Engineer: The target is a MaoC family dehydratase from Pseudomonadota: MPHAKSGNFCAFTFDNAREFVGREIGVTAWHRVTQDQVDRFADVTRDHDWMHVDPERARRELPYGGTISFGFYTLSLLTAFSHEVGLWPDGAGYGLNYGLNRVRWMAPVPVGSRIRGRFVLEAFDPHPSGGYLSTTRATVEIEGEEKPAMVAEWLGLFMRGADAA

The starting nanobody, numbered sequentially rather than by an antibody scheme, is: QVQLVESGGALVQPGGSLRLSCAASGFSLIYYATRWYRQAPGKEREWVAGMKGLTGTTSYEDSVKGRFTISRDDARNTVYLQMNSLKPEDTAVYYCNVNAGQSYWGQGTQVTVSS

Co-folded model of the target and the binder:
Amino acid sequence: MPHAKSGNFCAFTFDNAREFVGREIGVTAWHRVTQDQVDRFADVTRDHDWMHVDPERARRELPYGGTISFGFYTLSLLTAFSHEVGLWPDGAGYGLNYGLNRVRWMAPVPVGSRIRGRFVLEAFDPHPSGGYLSTTRATVEIEGEEKPAMVAEWLGLFMRGADAA
Amino acid sequence: QVQLVESGGALVQPGGSLRLSCAASGFSLIYYATRWYRQAPGKEREWVAGMKGLTGTTSYEDSVKGRFTISRDDARNTVYLQMNSLKPEDTAVYYCNVNAGQSYWGQGTQVTVSS
């Protein structure tokens, strides 16, 4: 039980979460980034830069064989990835997306690539609000590439559930 | 408005089988990790089984491995717990759970394993 459960669904609690510090606590499936997704993100954010939405020009002028995804789209996927793998401490009543310490986009994501989220718990500390602040290193990997799309230090604030048995 | 409703709990003899259901409304289960928990009288609620979103990768608490199977019917937006080779120590109220901004629980369904 002391060994990290790499790639496995892992339930940790408010009481034992510190034992998971430094360990991988979730990995998603691979997800394909499509032009339709990128186009929709461009519409919602009103950012139609040619490198994201103009495949012909991108093939001509970029070295990636076509368009690339948005760095902010990659960041926005962290919440969906967390839902997929179930990153919450057991017994939480609710959690808040508290912030980010750092975000670095290390490599562009070519449209058509597959990406996945990998999560390592870096800290789980009492917070003055009465809850617990998790710090999670989120790495978004690109299939077949050593450089990740993104590395982020992601902060979540978790409150114990009143009715958690 | 997210809602989870468990059903299928019953009284069964040792060695028997049951299938529990957890029907979800207000969101699509396929995108979320789902978990089964159980709580016996006077005890803390304990995790039993889990299923990741999308791929449906499963995991189980050691005492139920090989006897219980979690599965999902995407068209019915329902997660199941198939329980085989039931033992008296499996007696509990069974709950399903999803976490998404807040923790969502069903009302629970009673399973009783007794001669």

Analyst: All structures and binding outcomes here are predicted, not measured.

Engineer: If I introduce isoleucine in place of the binder's Ala100, does predicted binding go down?

Analyst: Yes, it drops. This CDR3 alanine grazes the target's His83 and Trp88, while isoleucine only brushes His83. The extra bulk buys no packing, and the starting design remains the parent for the next replacement.

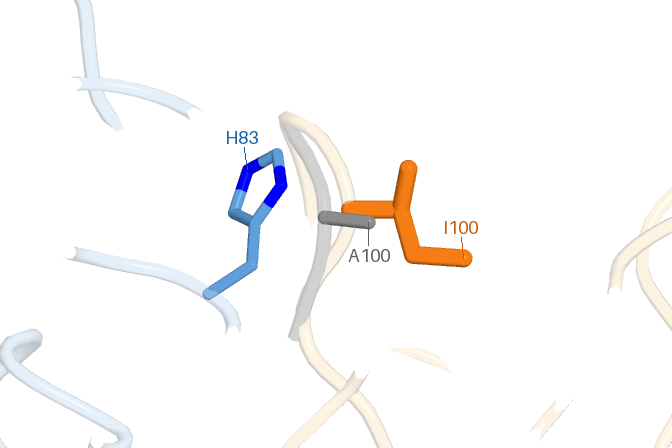
Isoleucine in place of Ala100 near target His83, with the old side chain gray, the new one orange and the target blue. Dashes in these pictures mark polar contacts in a single prediction; only those that persist from model to model count as bonds in the text.

Engineer: With methionine in place of the binder's Gln102, would the complex be more or less stable?

Analyst: More stable, by prediction. Both side chains rest against the target's Tyr94, and neighboring Ser103 in CDR3 gains packing against target Trp88. Flexible, nonpolar methionine may suit an aromatic ring better than a polar amide does. This variant becomes the parent.

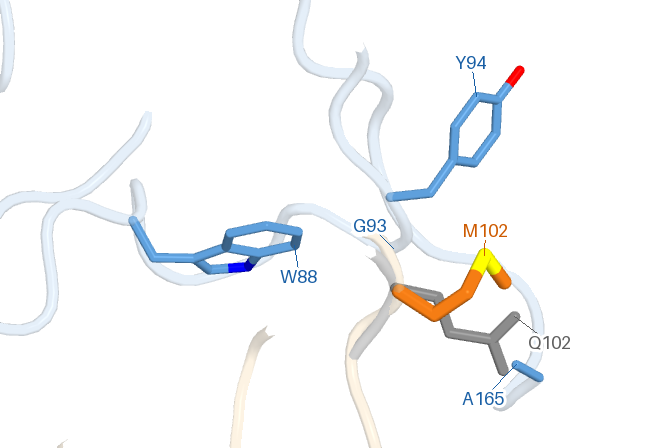
Methionine in place of Gln102, with target Trp88, Gly93, Tyr94 and Ala165.

Engineer: Would a variant with valine in place of Arg35, alanine in place of Ser59 and threonine in place of Gly101 be preferred over the parent?

Analyst: No, the parent is predicted to bind far better. Valine loses arginine's hydrogen bond to the target's Gly86 backbone and most of its contact with Phe9, which alanine still meets. Threonine keeps the backbone bond to target Gly95 and adds packing, but the binder shifts, and its Ala100 and Ser103 lose packing. No single replacement can take the blame.

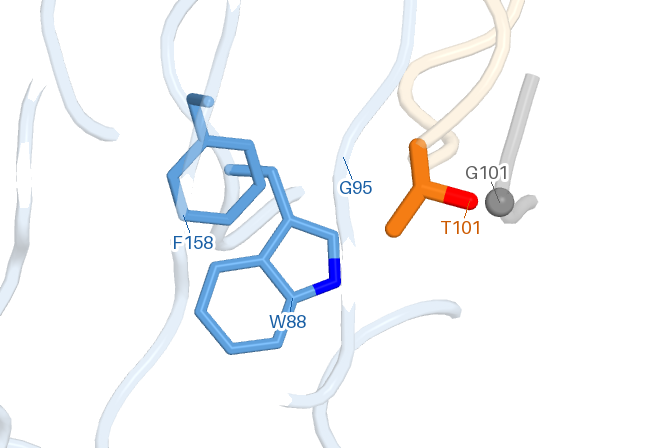
Threonine in place of Gly101, with target Trp88, Gly95 and Phe158.

Engineer: Is it bad news for the binder to have leucine in place of Arg35, valine in place of Asn99 and histidine in place of Gly101?

Analyst: Yes, predicted binding suffers badly. The parent's residues hydrogen-bond to the target's Gly86, Trp88 and Gly95, respectively. Leucine and valine cannot make side-chain hydrogen bonds, which may contribute, but the variant cannot be placed reliably on the target.

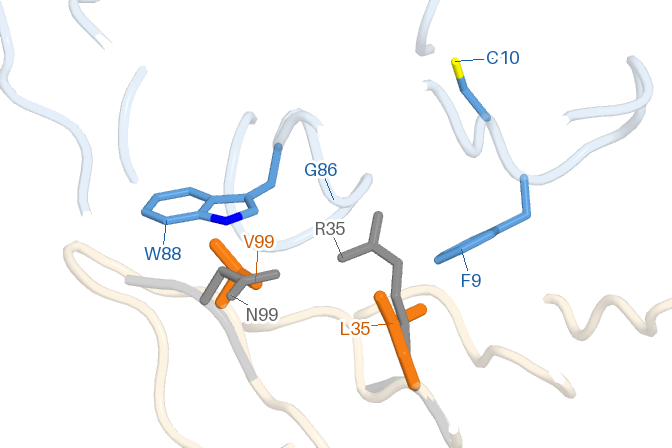
Leucine in place of Arg35 and valine in place of Asn99, overlaid on the parent's pose, with target Phe9, Cys10, Gly86 and Trp88.

Engineer: Now that the parent carries Met102, how would isoleucine in place of Ala100 change the interaction?

Analyst: It is predicted to weaken it. Here alanine sits against the target's His83, whereas isoleucine finds no lasting contact. A branched side chain seems a poor fit in either background.

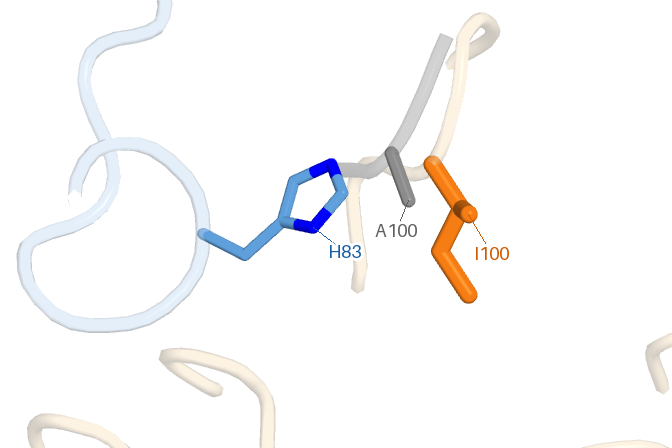
Isoleucine in place of Ala100, beside target His83.

Engineer: Does alanine in place of Gly53, in CDR2, compromise recognition of the target?

Analyst: Yes, predicted recognition is severely compromised. Glycine makes a backbone hydrogen bond with the target's Glu84, and the variant has no dependable binding arrangement. That close approach may need glycine's small size or its unusual range of backbone angles.

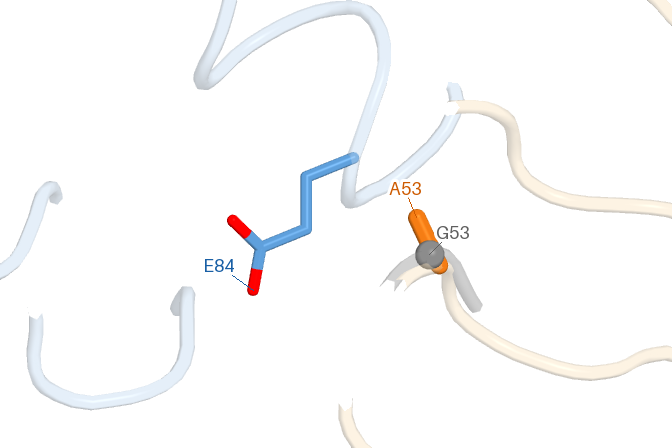
Alanine in place of Gly53, beside target Glu84.

Engineer: If I put asparagine in place of Ser103, in CDR3, does binding go down?

Analyst: Yes, predicted binding drops sharply. Serine nestles against the target's Trp88 and Gly93 and bonds backbone to backbone with Gly93. Asparagine exchanges these for packing and a hydrogen bond at target Ala92. The longer side chain apparently disrupts the backbone pairing.

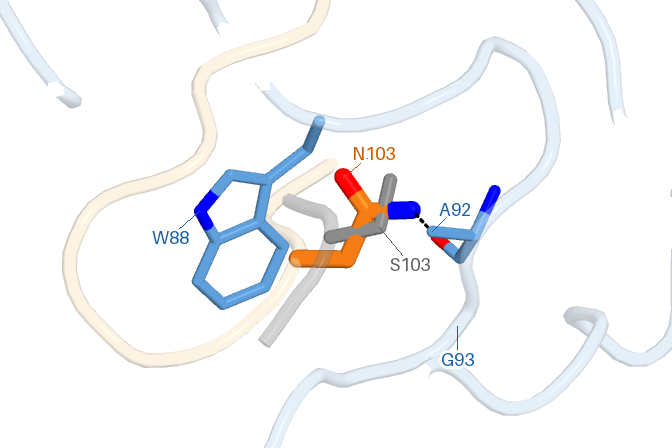
Asparagine in place of Ser103, with target Trp88, Ala92 and Gly93.

Engineer: If the binder had phenylalanine in place of Tyr32, serine in place of Arg35 and tyrosine in place of Lys52, would the complex be more or less stable?

Analyst: Far less stable, as modelled. In the parent, Tyr32 meets target His83, Arg35 and Lys52 both lie against target Phe9, and those two bond to the target backbone at Gly86 and Val27, respectively. Losing these long hydrogen-bond donors may matter, but the variant's placement is too uncertain to tell.

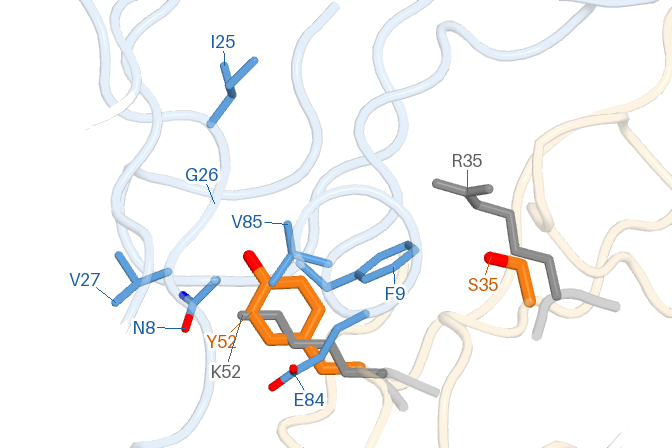
Tyrosine in place of Lys52 and serine in place of Arg35, with target Asn8, Phe9, Val27, Glu84 and Val85 among the residues shown.

Engineer: Would leucine in place of Tyr31, in CDR1, be preferred over the parent?

Analyst: No, the parent is expected to bind better. Tyrosine skims the target's Ala80, His83 and Glu84, and leucine reaches only the last two. Binder Ser59 also loses its packing against target Phe9, so the effect may be partly indirect.

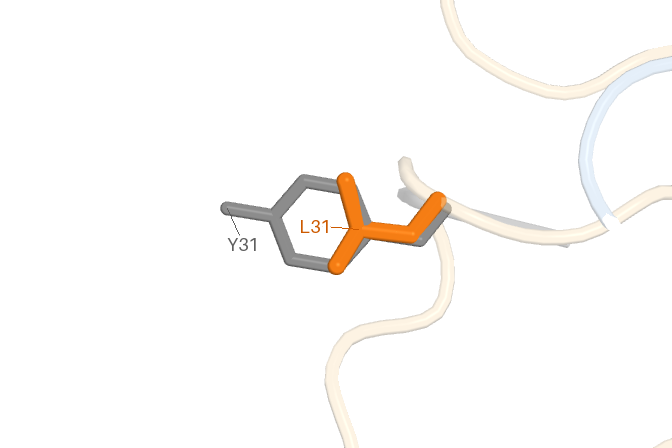
Leucine in place of Tyr31, with no target residue close enough to be drawn.

Engineer: Is it bad news for the binder to combine arginine in place of Tyr31, serine in place of Tyr32 and histidine in place of Ser59?

Analyst: Yes, computed binding suffers greatly. The variant removes both aromatic rings near the target's His83 and enlarges a residue that lies against target Phe9. No trustworthy pose emerges, and the three effects cannot be separated.

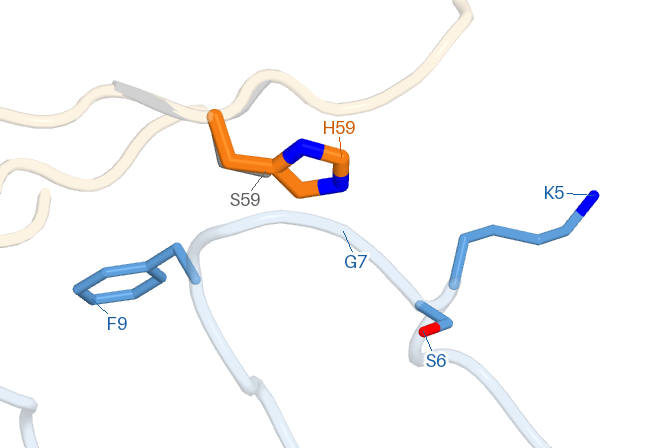
Histidine in place of Ser59, overlaid on the parent's pose, with target Lys5, Ser6, Gly7 and Phe9.

Engineer: How would isoleucine in place of Tyr32, in CDR1, change the interaction?

Analyst: By prediction, it likely wouldn't change it. Either residue leans on the target's His83, suggesting that nonpolar bulk is enough here, without a ring or hydroxyl. The parent keeps tyrosine.

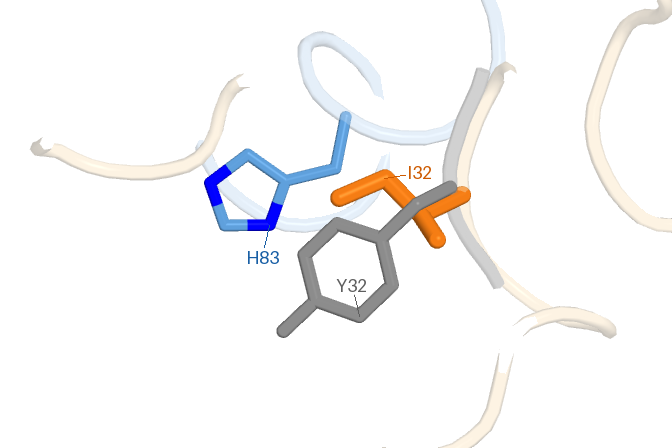
Isoleucine in place of Tyr32, beside target His83.

Engineer: Does isoleucine in place of Gly101, in CDR3, compromise recognition?

Analyst: Yes, severely, according to the prediction. Isoleucine retains the backbone bond to the target's Gly95 and adds packing against Trp88, Gly95, Leu96 and Asn97. However, binder Asn99 rearranges its hydrogen bonds, Ala100 loses packing with target His83, and Ser103 loses it with target Trp88. The added contacts seem to come at the expense of the rest of the loop.

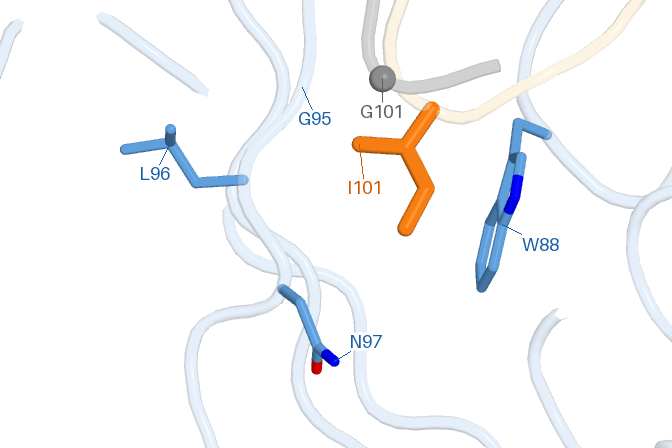
Isoleucine in place of Gly101, with target Trp88, Gly95, Leu96 and Asn97.

Engineer: If I introduce glycine in place of the binder's Ala100, does binding go down?

Analyst: Yes, predicted binding falls steeply. Alanine's packing against the target's His83 gives way to glancing contact with His83 and Trp88. The binder shifts, its Gly101 loses the bond to target Gly95, and Met102 leaves target Tyr94. Since isoleucine also does worse, alanine may be just the size to steady the loop.

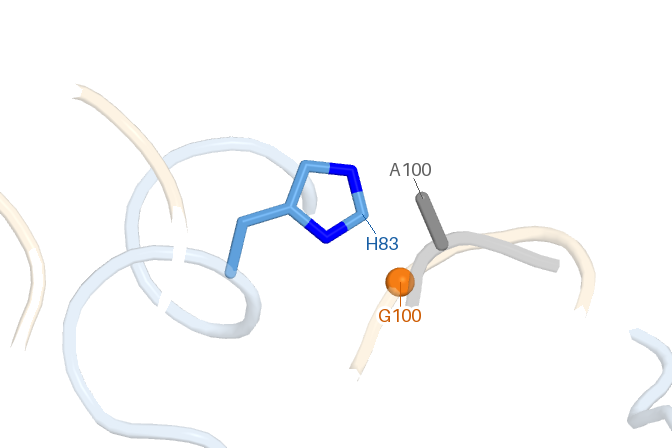
Glycine in place of Ala100, beside target His83.

Engineer: With lysine in place of Ala33, in CDR1, would the complex be more or less stable?

Analyst: Much less stable, as computed. Alanine tucks against the target's Phe9 while its backbone bonds to that of target His83. There is probably little room for a long, charged side chain, though the variant gives no reliable structure to confirm that.

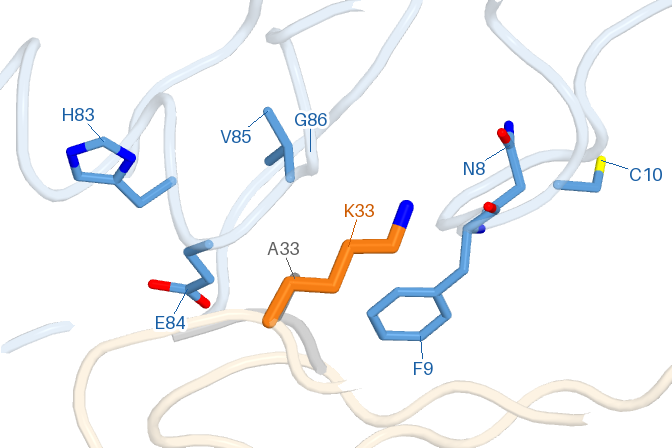
Lysine in place of Ala33, with target Asn8 through Cys10 and His83 through Gly86.

Engineer: Would a variant with threonine in place of Ser28, valine in place of Gly50 and glutamate in place of Thr57 be preferred over the parent?

Analyst: Yes, it is predicted to bind better. In CDR2, valine presses against the target's Phe9, which glycine hardly reaches, although binder Ala33 and Arg35 lose their packing there. Glutamate gains a light touch on target Asn8, and position 28 in CDR1 has no stable contact either way. Valine's nonpolar surface is a plausible cause, but no variant isolates it. All three replacements pass into the new parent.

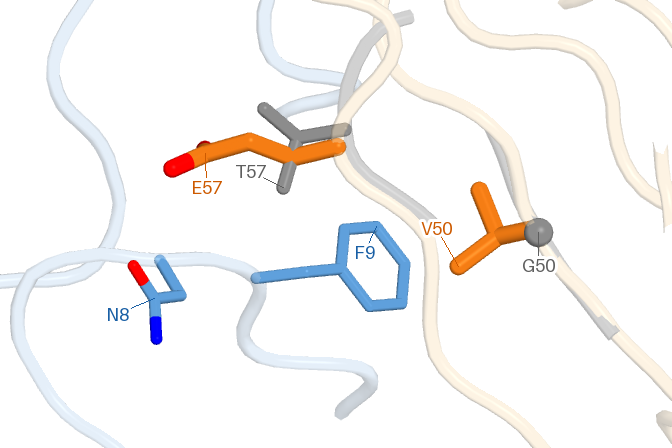
Glutamate in place of Thr57 and valine in place of Gly50, with target Asn8 and Phe9.

Engineer: Is glycine in place of the binder's Ser103 bad news for binding?

Analyst: Yes, modelled binding suffers heavily. Serine fits against the target's Trp88 and pairs with the backbone of target Gly93, while the variant has no convincing placement. Glycine could make the same backbone bond, so lost packing or extra flexibility may be responsible.

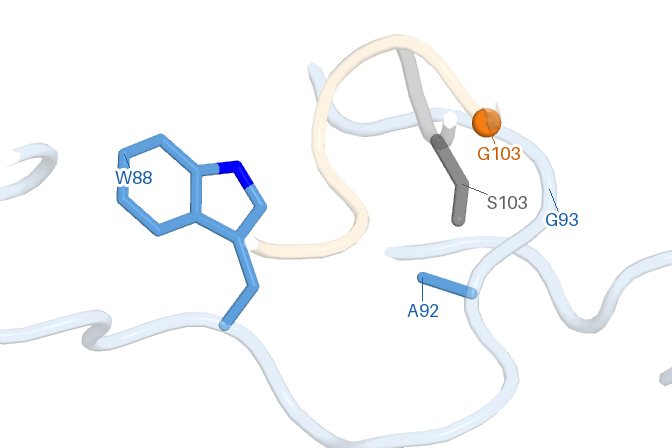
Glycine in place of Ser103, with target Trp88, Ala92 and Gly93.

Engineer: How would proline in place of Ser59, in CDR2, change the interaction?

Analyst: It is expected to weaken it. Serine rests against the target's Phe9, while proline holds no consistent contact. Proline restricts the backbone and lacks an amide hydrogen, which may distort this stretch of the binder.

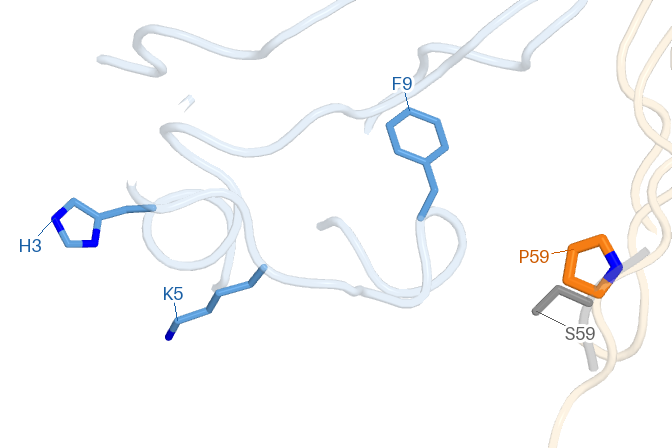
Proline in place of Ser59, with target His3, Lys5 and Phe9.

Engineer: Does tyrosine in place of Leu54, in CDR2, compromise recognition?

Analyst: No, predicted recognition improves. In the parent, leucine packs only against the target's Glu84, while tyrosine also reaches target His31. Its longer, flat side chain may span the two more effectively. This replacement is kept.

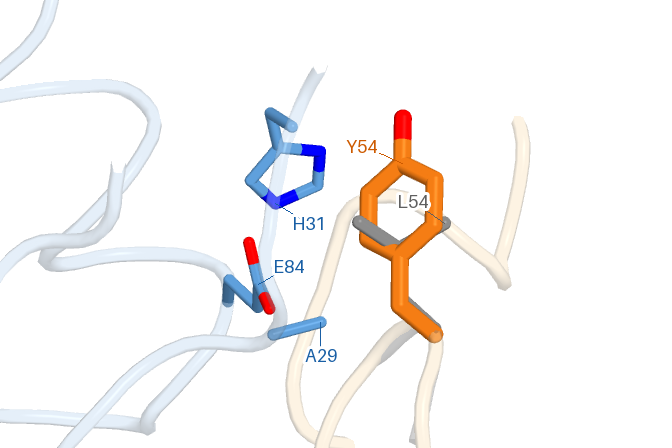
Tyrosine in place of Leu54, with target Ala29, His31 and Glu84.

Engineer: Which design is best overall?

Analyst: The one carrying Thr28, Val50, Tyr54, Glu57 and Met102. It is predicted to bind far better than the start, with a confidently modelled interface: QVQLVESGGALVQPGGSLRLSCAASGFTLIYYATRWYRQAPGKEREWVAVMKGYTGETSYEDSVKGRFTISRDDARNTVYLQMNSLKPEDTAVYYCNVNAGMSYWGQGTQVTVSS

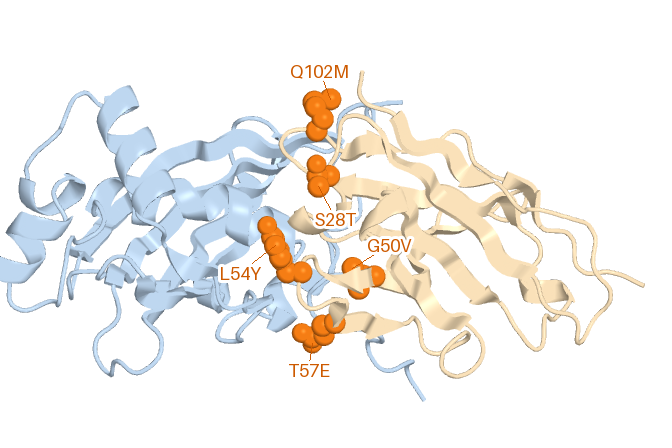
The final complex, with the target pale blue, the binder pale orange and side chains that differ from the start as orange spheres.

Engineer: What does this target want from a binder?

Analyst: The predictions favor close backbone pairing through small residues. The binder's Ala33, Gly53, Gly101 and Ser103 bond to the target's His83, Glu84, Gly95 and Gly93, respectively, while Ala100 fits against target His83.

Around these, they favor nonpolar or aromatic packing: methionine at 102 against target Tyr94, tyrosine at 54 across target His31 and Glu84, and tyrosine or isoleucine at 32 against target His83. Val50, which meets target Cys10 in the final model, is favored as part of a group with Thr28 and Glu57.

The final model also has hydrogen bonds from binder Arg35 to target Cys10 and Gly86, Tyr37 to target Asp90, and Asn99 to target Trp88, plus a salt bridge from Arg45 to target Asp163. These polar side chains look worth keeping, though none is tested alone.

The predictions argue against enlarging the binder's positions 33, 53, 100, 101 or 103, trimming 100 or 103 to glycine, and putting leucine at 31 or proline at 59. Added bulk appears to pay only where it leaves the snug fit of the neighboring backbone intact.